The target was the sulfur carrier subunit of molybdopterin synthase from Erythrobacteraceae, or possibly one domain of it. The site took in an exposed strand and the loop following it, a neighbouring helical face, and the target's amino terminus.

Target sequence: MKQGIRIVYLGRLAEVAGKPESEIGSSFGELDWPDILAVLDNHVADGLADAVRDERVKVALNGAVLADRESLVARNGDEVAFLPPVSGG

The binder was an antibody Fv, which started as: VH: QVQLVQSGAEVKKPGSSVKVSCKASGGTFSVAEISWVRQAPGQGLEYLGEVKLRSGKANYNKKFKGRVTITADKSTSTAYMELSSLRSEDTAVYYCARLDVEDDDDPDPEVYWGQGTMVTVSS VL: DVVMTQSPLSLPVTLGQPASISCRSSQSLPESKPYTQLNWFQQRPGQSPRRLIYKNSIPDSGVPDRFSGSGSGTDFTLKISRVEAEDVGVYYCMQELEGSQTFGQGTKLEIK

Co-folded model of the target and the binder:
């Protein structure tokens, strides 16, 4: 049985989020791109939604990188991963 | 503080429609979901459906499919429930309720209820 | 749909005594994280419902310690360790799997 939406923060985004992932439950059962941004801003961390709005950040839904992240629709049981631009280190 | 204020009581004839409003104020509304629940006199609670305030997308209880329409106006933070083809069995108090999304690192989601709207269906 | 069945439907209790309300679901509810989506609500006479317990066992803000929830799978219980006069009302269990909500039929708690 599917429980919620798992949001994974890779690289420096985990530092901005303060954790490597969140699990978000919605009674409605799905969250689209603006919903995800609102969750990050209101329930996870200050500055996280702005960080992921950077157009260089890629979004993967269940392991598949989306060509258009604004078309994201995540449902309970799905995984959404945020992939920052590669930085030298 | 989150508040849900519903429209006033209604008396309707069988076969007509009723539209109840639920205005949410206070708090953060970015991912607000408004559920609609009714309670016939002396009876228990019955779920009708829900809507996202931001997008207007709705889910419905299959028992009411075709008779209930739930909508939202994000500019006024107001949800609406319209029930058509009214019957005497639809006489009830209609409640809206708000549930924020759950975050497993913040286990204290809040549920807020409107004051209820009495809808009486009689000839 | 998941059907929630409560028992008893009427529960007369002496002040200061414990009370127990059962709720059975027609489908097993998940036990592991993120959590069991089983809620308990109280509706005092003439008032809107109020959530008491969420995630099966977590009391909501401001709920007295005498209320506790437990159970797993298909069988869930709300307990009141010592019933007080203010506890009179109707108690509902509710599940919210897969974006829907289903209530039990309610248990009316009365002081005898």
């Amino acid at each position: 049985m599917k429980q919620g939406i798992r949001i994974v923060y890779l690289g420096r985004l985990a530092e901005v989020a303060g954790k490597p992932e969140s699990e978000i439950g919605s009674s409605f059962g799905e969250l689209d791109w603006p919903d995800i941004l609102a969750v990050l801003d209101n329930h996870v961390a200050d500055g996280l939604a702005d960080a992921v709005r950077d157009e260089r950040v890629k979004v993967a839904l269940n392991g598949a990188v989306l060509a258009d992240r604004e078309s994201l629709v995540a449902r309970n049981g799905d995984e959404v991963a945020f992939l920052p631009p590669v930085s030298g280190g | 503080q989150v508040q849900l204020v519903q429209s006033g009581a209604e008396v309707k004839k069988p076969g007509s429609s009723v539209k109840v409003s639920c205005k949410a104020s206070g708090g953060t509304f970015s991912v607000a979901e408004i559920s609609w629940v009714r309670q016939a006199p002396g009876q228990g609670l019955e779920y009708l459906g829900e809507v996202k305030l931001r997008s207007g997308k709705a889910n419905y209880n299959k028992k009411f499919k075709g008779r209930v329409t739930i909508t939202a106006d994000k500019s006024t933070s107001t949800a609406y429930m319209e029930l058509s083809s009214l019957r005497s069995e639809d006489t009830a108090v209609y409640y809206c309720a708000r549930l924020d999304v759950e975050d497993d690192d913040d286990p204290d989601p809040e549920v807020y209820w409107g004051q209820g709207t009495m809808v009486t269906v009689s000839s | 749909d998941v059907v929630m069945t409560q028992s008893p439907l009427s529960l007369p209790v002496t002040l200061g005594q414990p009370a127990s309300i059962s709720c059975r679901s027609s489908q097993s509810l998940p036990e592991s994280k993120p959590y069991t989506q089983l809620n308990w609500f109280q509706q005092r006479p003439g008032q809107s419902p109020r959530r008491l317990i969420y995630k099966n066992s977590i009391p909501d803000s401001g709920v007295p310690d005498r209320f506790s929830g437990s159970g797993s799978g298909t069988d869930f219980t709300l307990k009141i360790s010592r019933v007080e006069a203010e506890d009179v009302g109707v108690y509902y269990c509710m599940q919210e799997l897969e974006g829907s909500q289903t209530f039990g039929q309610g248990t009316k708690l009365e002081i005898k």

Every structure and effect described here was computed, and none came from a binding measurement. Numbering is sequential along each chain. Binder residues are marked heavy or light, and all others belong to the target. Each round was built on, and compared with, the best design up to that point, called the working design.

The first round changed heavy lysine 52 to leucine, and the variant's predicted affinity held steady. In CDR-H2, the lysine had lain against Phe28, hydrogen-bonded to the backbone of Glu30 and formed a salt bridge with Asp35. Leucine kept only the Phe28 contact, and heavy Arg54 also lost its bridge to Asp35. New salt bridges, from heavy Lys57 to Asp32 and from heavy Asp104 to Lys19, may have compensated. The mutation was not kept.

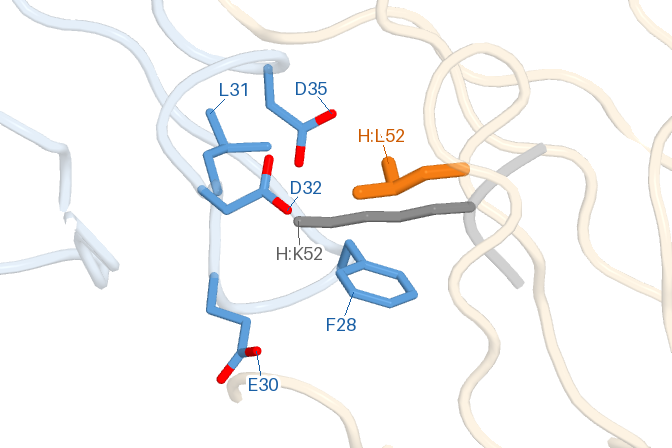
Heavy lysine 52 to leucine near Phe28, Glu30 and Asp35, with the old side chain gray, the new one orange and target residues blue. Only one of the repeated predictions is pictured each time, with dashes for its possible hydrogen bonds; only those that persist from model to model count as bonds in the text.

Changing heavy valine 31 to lysine sharply reduced predicted binding. This CDR-H1 valine had sat against Asp35, Ala38 and Val39 on the helical face. The variant could not be placed reliably on the target, so its contacts were unknown. A long, charged side chain probably fitted poorly on a close, partly nonpolar surface, even with an aspartate nearby. Valine stayed.

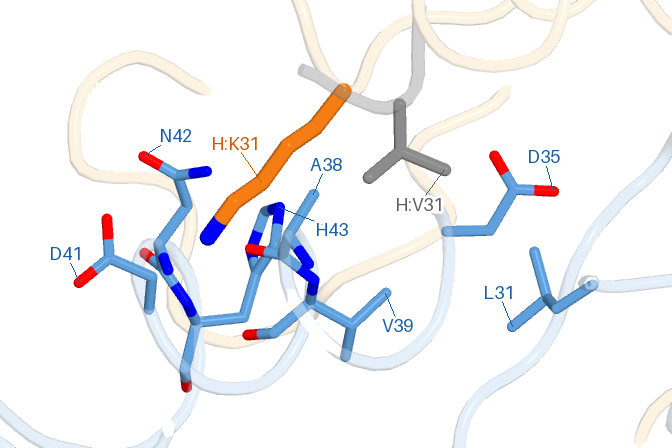
Heavy valine 31 to lysine, overlaid on the earlier design's pose, beside Asp35, Ala38 and Val39.

In terms of modelled binding, heavy arginine 54 to tyrosine was a step backward from the working design. The CDR-H2 arginine had rested on Pro34 and paired with Asp35. Tyrosine put a rigid, neutral ring beside an acidic patch, which may have been the cost, although no dependable pose was available to show it. The mutation was dropped.

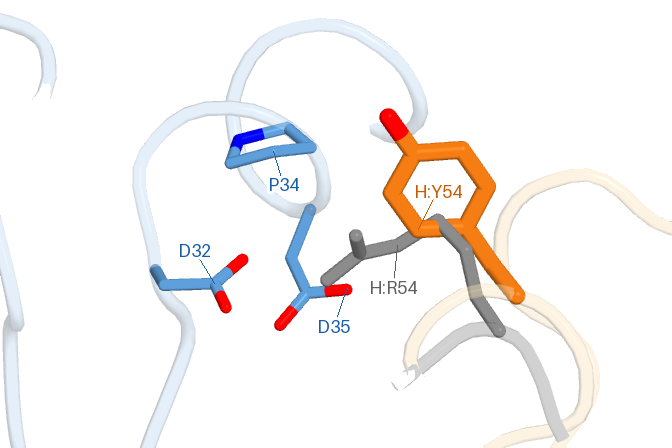
Heavy arginine 54 to tyrosine, with Asp32, Pro34 and Asp35.

With heavy arginine 54 to lysine, predicted affinity was severely compromised, and the binding geometry was again uncertain. Lysine kept the positive charge, so charge alone seemed insufficient here. Arginine's flat guanidinium group can spread hydrogen bonds over carboxylates while lying against a proline, a combination neither replacement offered. Arginine was retained.

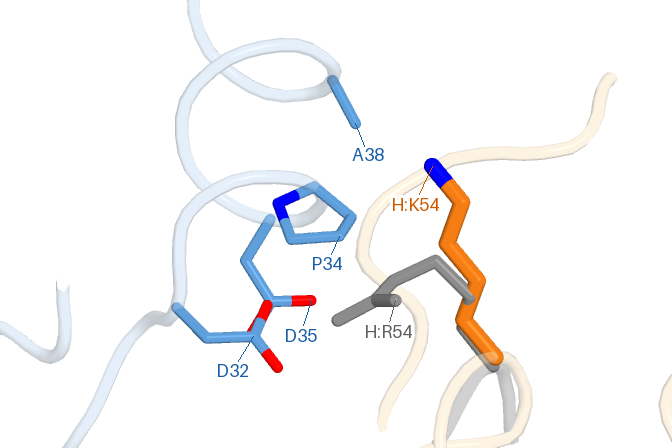
Heavy arginine 54 to lysine, with Asp32, Pro34, Asp35 and Ala38.

Introduced into the working design, heavy aspartate 103 to isoleucine tightened predicted binding. The CDR-H3 aspartate had touched Ile24, whereas isoleucine reached both Ile24 and His43. A branched hydrocarbon probably suited this spot better than a carboxylate, which is costly to strip of water. Nearby, heavy Asp104 took over the Lys19 salt bridge from heavy Asp105. The gain came even though heavy Arg54 lost its bridge to Asp35, suggesting that this bridge was not the arginine's whole contribution. The mutation was carried forward.

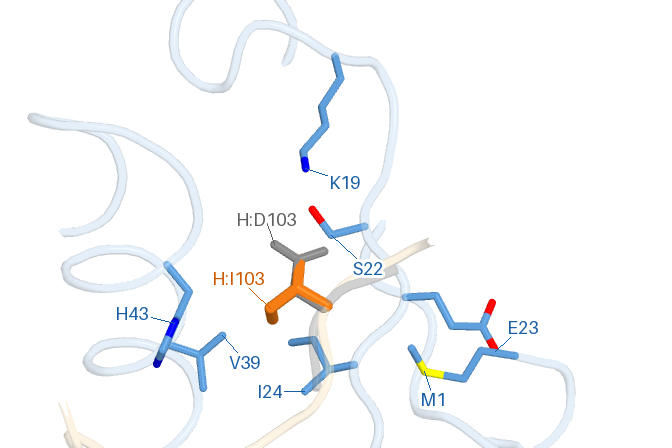
Heavy aspartate 103 to isoleucine, with Lys19, Ile24 and His43 among the surrounding residues.

With light lysine 33 to tyrosine, the modelled interaction kept the strength of the working design. The CDR-L1 lysine had met Gln3, and the ring extended this to Lys2 and Gly4, while heavy Val101 lost touch with Ser26. Chain ends are often mobile, so covering more of this one may have been worth little. Lysine stayed.

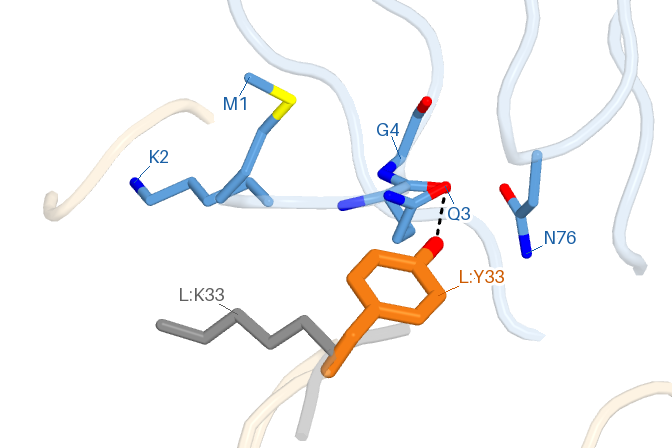
Light lysine 33 to tyrosine near Lys2, Gln3 and Gly4, with the old binder overlaid on the new pose.

For the heavy leucine 99 to arginine variant, predicted affinity improved. Both residues only grazed Ser27 from the base of CDR-H3, so direct contacts did not explain the result. Elsewhere, heavy Arg54 regained its bridge to Asp35, heavy Ser30 moved its hydrogen bond from Asn42 to His43, and heavy Val31 shifted from Val39 to Leu31. The effect may have been an indirect one on how the loops sat. Arginine joined the working design.

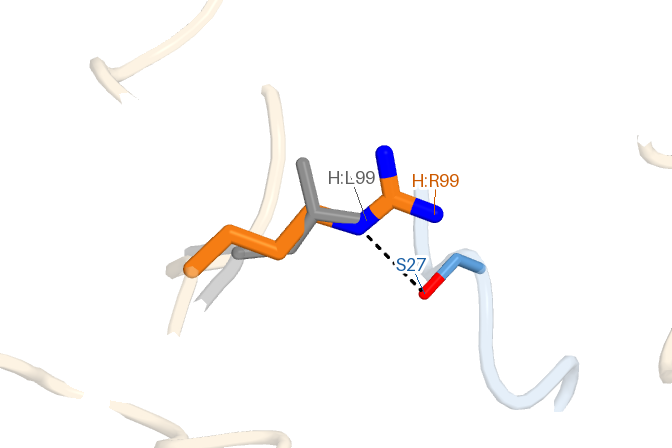
Heavy leucine 99 to arginine, with Ser27.

In this binder, light threonine 36 to serine did not appreciably alter computed binding. Neither residue made lasting contact with the target from this CDR-L1 position, so removing a methyl group presumably left the interface undisturbed. Threonine was kept.

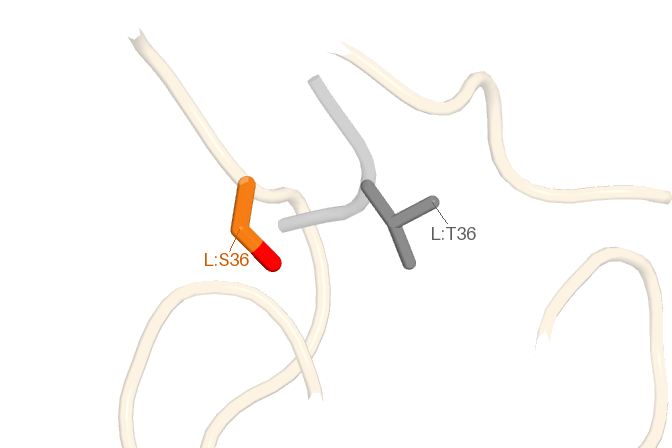
Light threonine 36 to serine, with the old binder overlaid on the new pose and no target residue near enough to draw.

The next round combined heavy isoleucine 103 to valine, light lysine 33 to glutamate and light glutamate 98 to serine, and was a large step backward in predicted binding. The shorter valine held His43 but no longer reached Ile24. Light Glu33 met Lys2 instead of Gln3, and light Ser98 in CDR-L3 gave up a faint contact with Asn76. Heavy Asp100 also lost its hydrogen bond to His43, and heavy Val31 left Leu31. Poorer packing around Ile24 and His43 was a plausible cause, but no mutation was tested alone. None was kept.

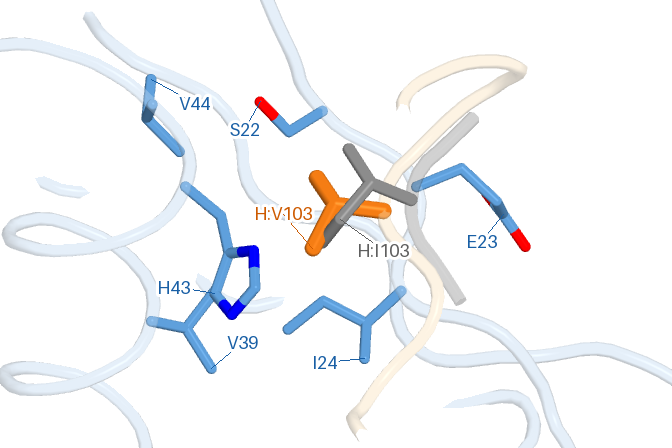
Heavy isoleucine 103 to valine, with Ile24, Val39 and His43.

With light tyrosine 35 to tryptophan, expected affinity was essentially unaltered. The CDR-L1 tyrosine had leaned on Lys2, while the larger indole spread over Met1, Gln3, Gly4 and Glu23. As at light position 33, wider coverage of the amino terminus brought no evident benefit, and tyrosine remained.

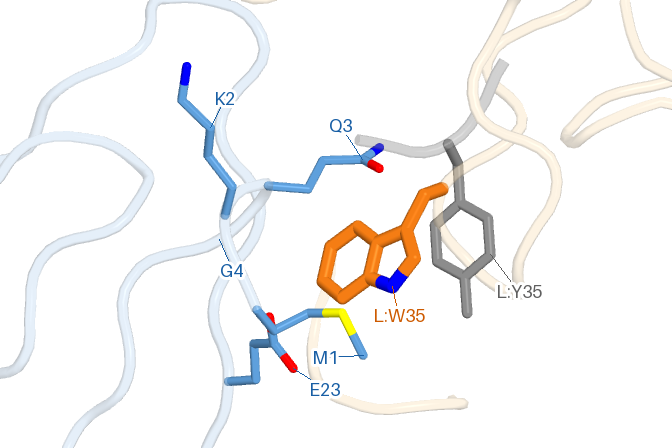
Light tyrosine 35 to tryptophan, with Met1, Lys2, Gln3, Gly4 and Glu23.

Built into the working design, light proline 34 to threonine preserved predicted binding. Proline had only brushed Gln3, whereas threonine lay against Glu23 and hydrogen-bonded to it. An exposed hydrogen bond largely replaces bonds to water, which could explain the even trade. The mutation was not adopted.

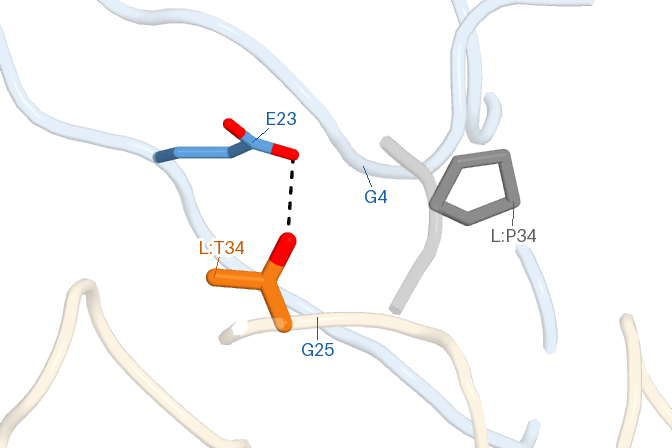
Light proline 34 to threonine near Gly4, Glu23 and Gly25, with the old binder overlaid on the new pose.

With heavy lysine 52 to leucine, heavy valine 101 to isoleucine and light lysine 33 to tyrosine together, the modelled interaction was far weaker than the working design's. Heavy Leu52 kept Phe28 but lost the bonds to Glu30 and Asp35. Heavy Ile101 in CDR-H3 added Gly25 and Leu31 to its contacts with Ile24 and Ser26, and light Tyr33 bonded to the backbones of Gln3 and Glu23. As in the previous combination, heavy Asp100 lost His43 and heavy Val31 lost Leu31. The losses apparently outweighed the additions, though the blame could not be apportioned. The set was discarded.

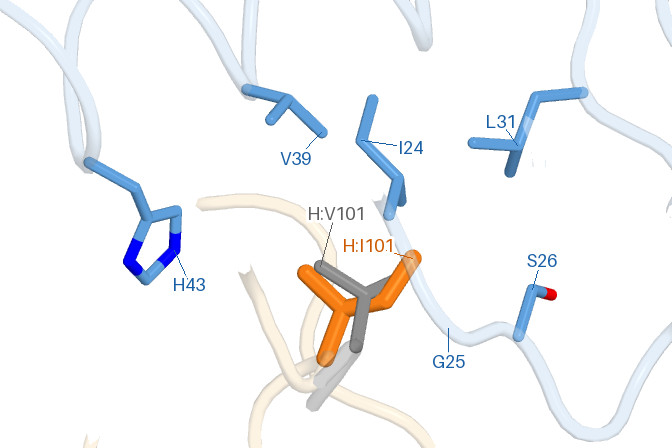
Heavy valine 101 to isoleucine, with Ile24, Gly25, Ser26 and Leu31.

When heavy lysine 52 to leucine was tried alone on the current working design, predicted affinity declined. Leucine again touched Phe28 but could replace neither the hydrogen bond to the Glu30 backbone nor the Asp35 salt bridge. Unlike in the first round, no new contacts appeared elsewhere, which may be why a once neutral mutation now carried a cost. The drop was smaller than for the preceding combination, suggesting that the accompanying mutations had added to that loss. Lysine stayed.

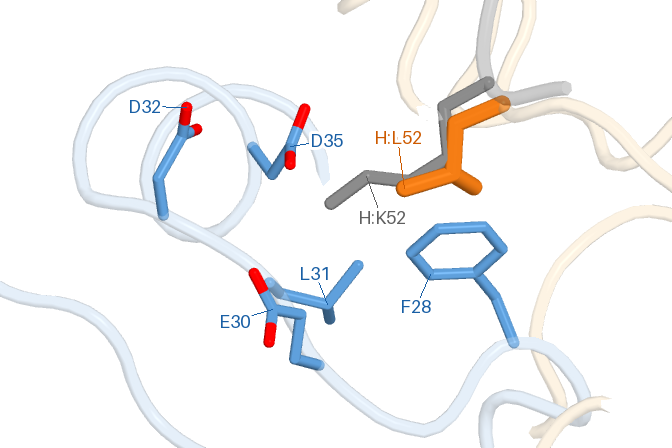
Heavy lysine 52 to leucine, with Phe28, Glu30, Asp32 and Asp35.

Changing heavy asparagine 59 to tryptophan reduced computed binding. The CDR-H2 asparagine had sat against Phe28, but tryptophan made only glancing contact with it. The bulky indole probably could not settle among the side chains around that ring, and a new contact between heavy Arg54 and Asp35 did not make up the difference. Asparagine was retained.

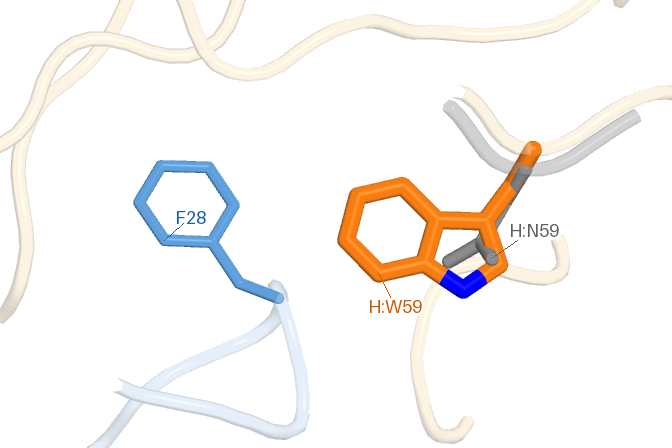
Heavy asparagine 59 to tryptophan, with Phe28.

Heavy glutamate 33 to tyrosine, heavy valine 101 to tyrosine and light proline 34 to methionine were together an improvement in predicted binding. In CDR-H1, heavy Tyr33 kept a hydrogen bond to Ser27 and contact with Phe28, and lay against Ser26 where glutamate had hydrogen-bonded. Heavy Tyr101 held Ile24 and Ser26 and reached on to Leu31 and Val39. Light Met34 exchanged a faint touch on Gln3 for Gly4, Glu23 and Ile24. Heavy Val31 moved from Leu31 to Ala38, Val39 and Asn42, while heavy Ser30 lost its bond to His43. Fuller coverage of nonpolar surface was a likely reason for the gain, but no single mutation could be credited. All three were carried forward.

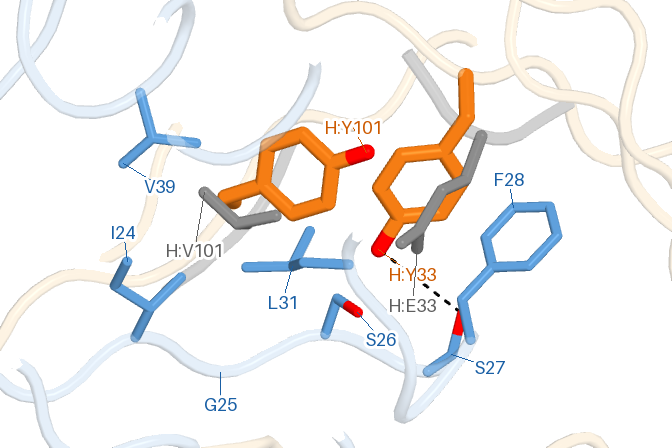
Heavy valine 101 to tyrosine and heavy glutamate 33 to tyrosine, with Ile24, Ser26, Ser27, Phe28, Leu31 and Val39.

With heavy glutamate 102 to histidine, expected affinity was compromised. Both CDR-H3 residues lay against Gly25 and made the same backbone hydrogen bond to it, and the only other change was added contact between heavy Lys57 and Glu30. The contacts therefore did not account for the decline. Glutamate stayed.

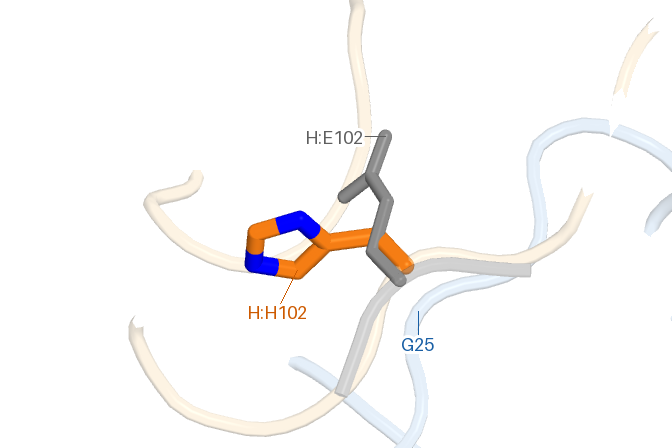
Heavy glutamate 102 to histidine, with Gly25.

The best design of the series carried heavy glutamate 33 to tyrosine, heavy leucine 99 to arginine, heavy valine 101 to tyrosine, heavy aspartate 103 to isoleucine and light proline 34 to methionine. It was predicted to bind far better than the start, and its interface was modelled with confidence.

Final sequence: VH: QVQLVQSGAEVKKPGSSVKVSCKASGGTFSVAYISWVRQAPGQGLEYLGEVKLRSGKANYNKKFKGRVTITADKSTSTAYMELSSLRSEDTAVYYCARRDYEIDDDPDPEVYWGQGTMVTVSS VL: DVVMTQSPLSLPVTLGQPASISCRSSQSLPESKMYTQLNWFQQRPGQSPRRLIYKNSIPDSGVPDRFSGSGSGTDFTLKISRVEAEDVGVYYCMQELEGSQTFGQGTKLEIK

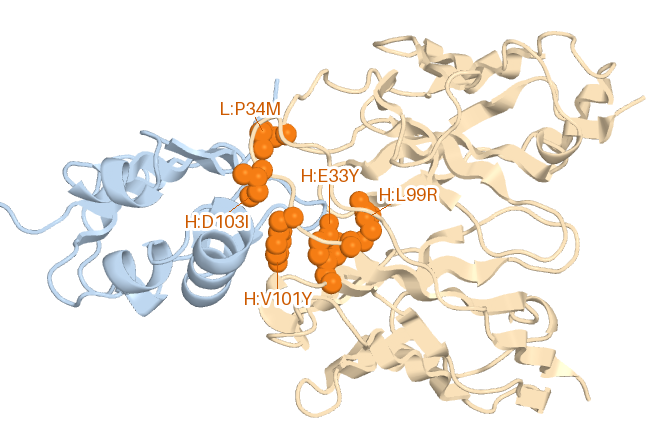
The whole final complex, with the target pale blue, the binder pale orange and side chains that differ from the start as orange spheres.

Overall, the predictions favored an interface carried mainly by the heavy chain. CDR-H3 ran along the target's strand, with heavy Glu102 and heavy Asp104 bonding backbone to backbone with Gly25 and Glu23. Beside them, the surface formed by Ile24, Leu31, Val39 and His43 suited large, uncharged side chains: isoleucine at heavy 103 and, as part of a combination, tyrosine at heavy 101 and methionine at light 34. The same combination placed heavy Tyr33 by Phe28, which was also met by the compact heavy Asn59. The helical face suited a small nonpolar residue at heavy 31, and the acidic patch of Glu30, Asp32 and Asp35 was best matched by lysine at heavy 52 and specifically arginine at heavy 54. Arginine was also preferred at heavy 99, for unclear reasons.

The predictions argued against a long charged residue at heavy 31, a bulky ring at heavy 59, histidine at heavy 102, and replacing heavy Lys52 or heavy Arg54. Single light-chain mutations that added contact with the amino terminus or a hydrogen bond to Glu23 brought no predicted gain.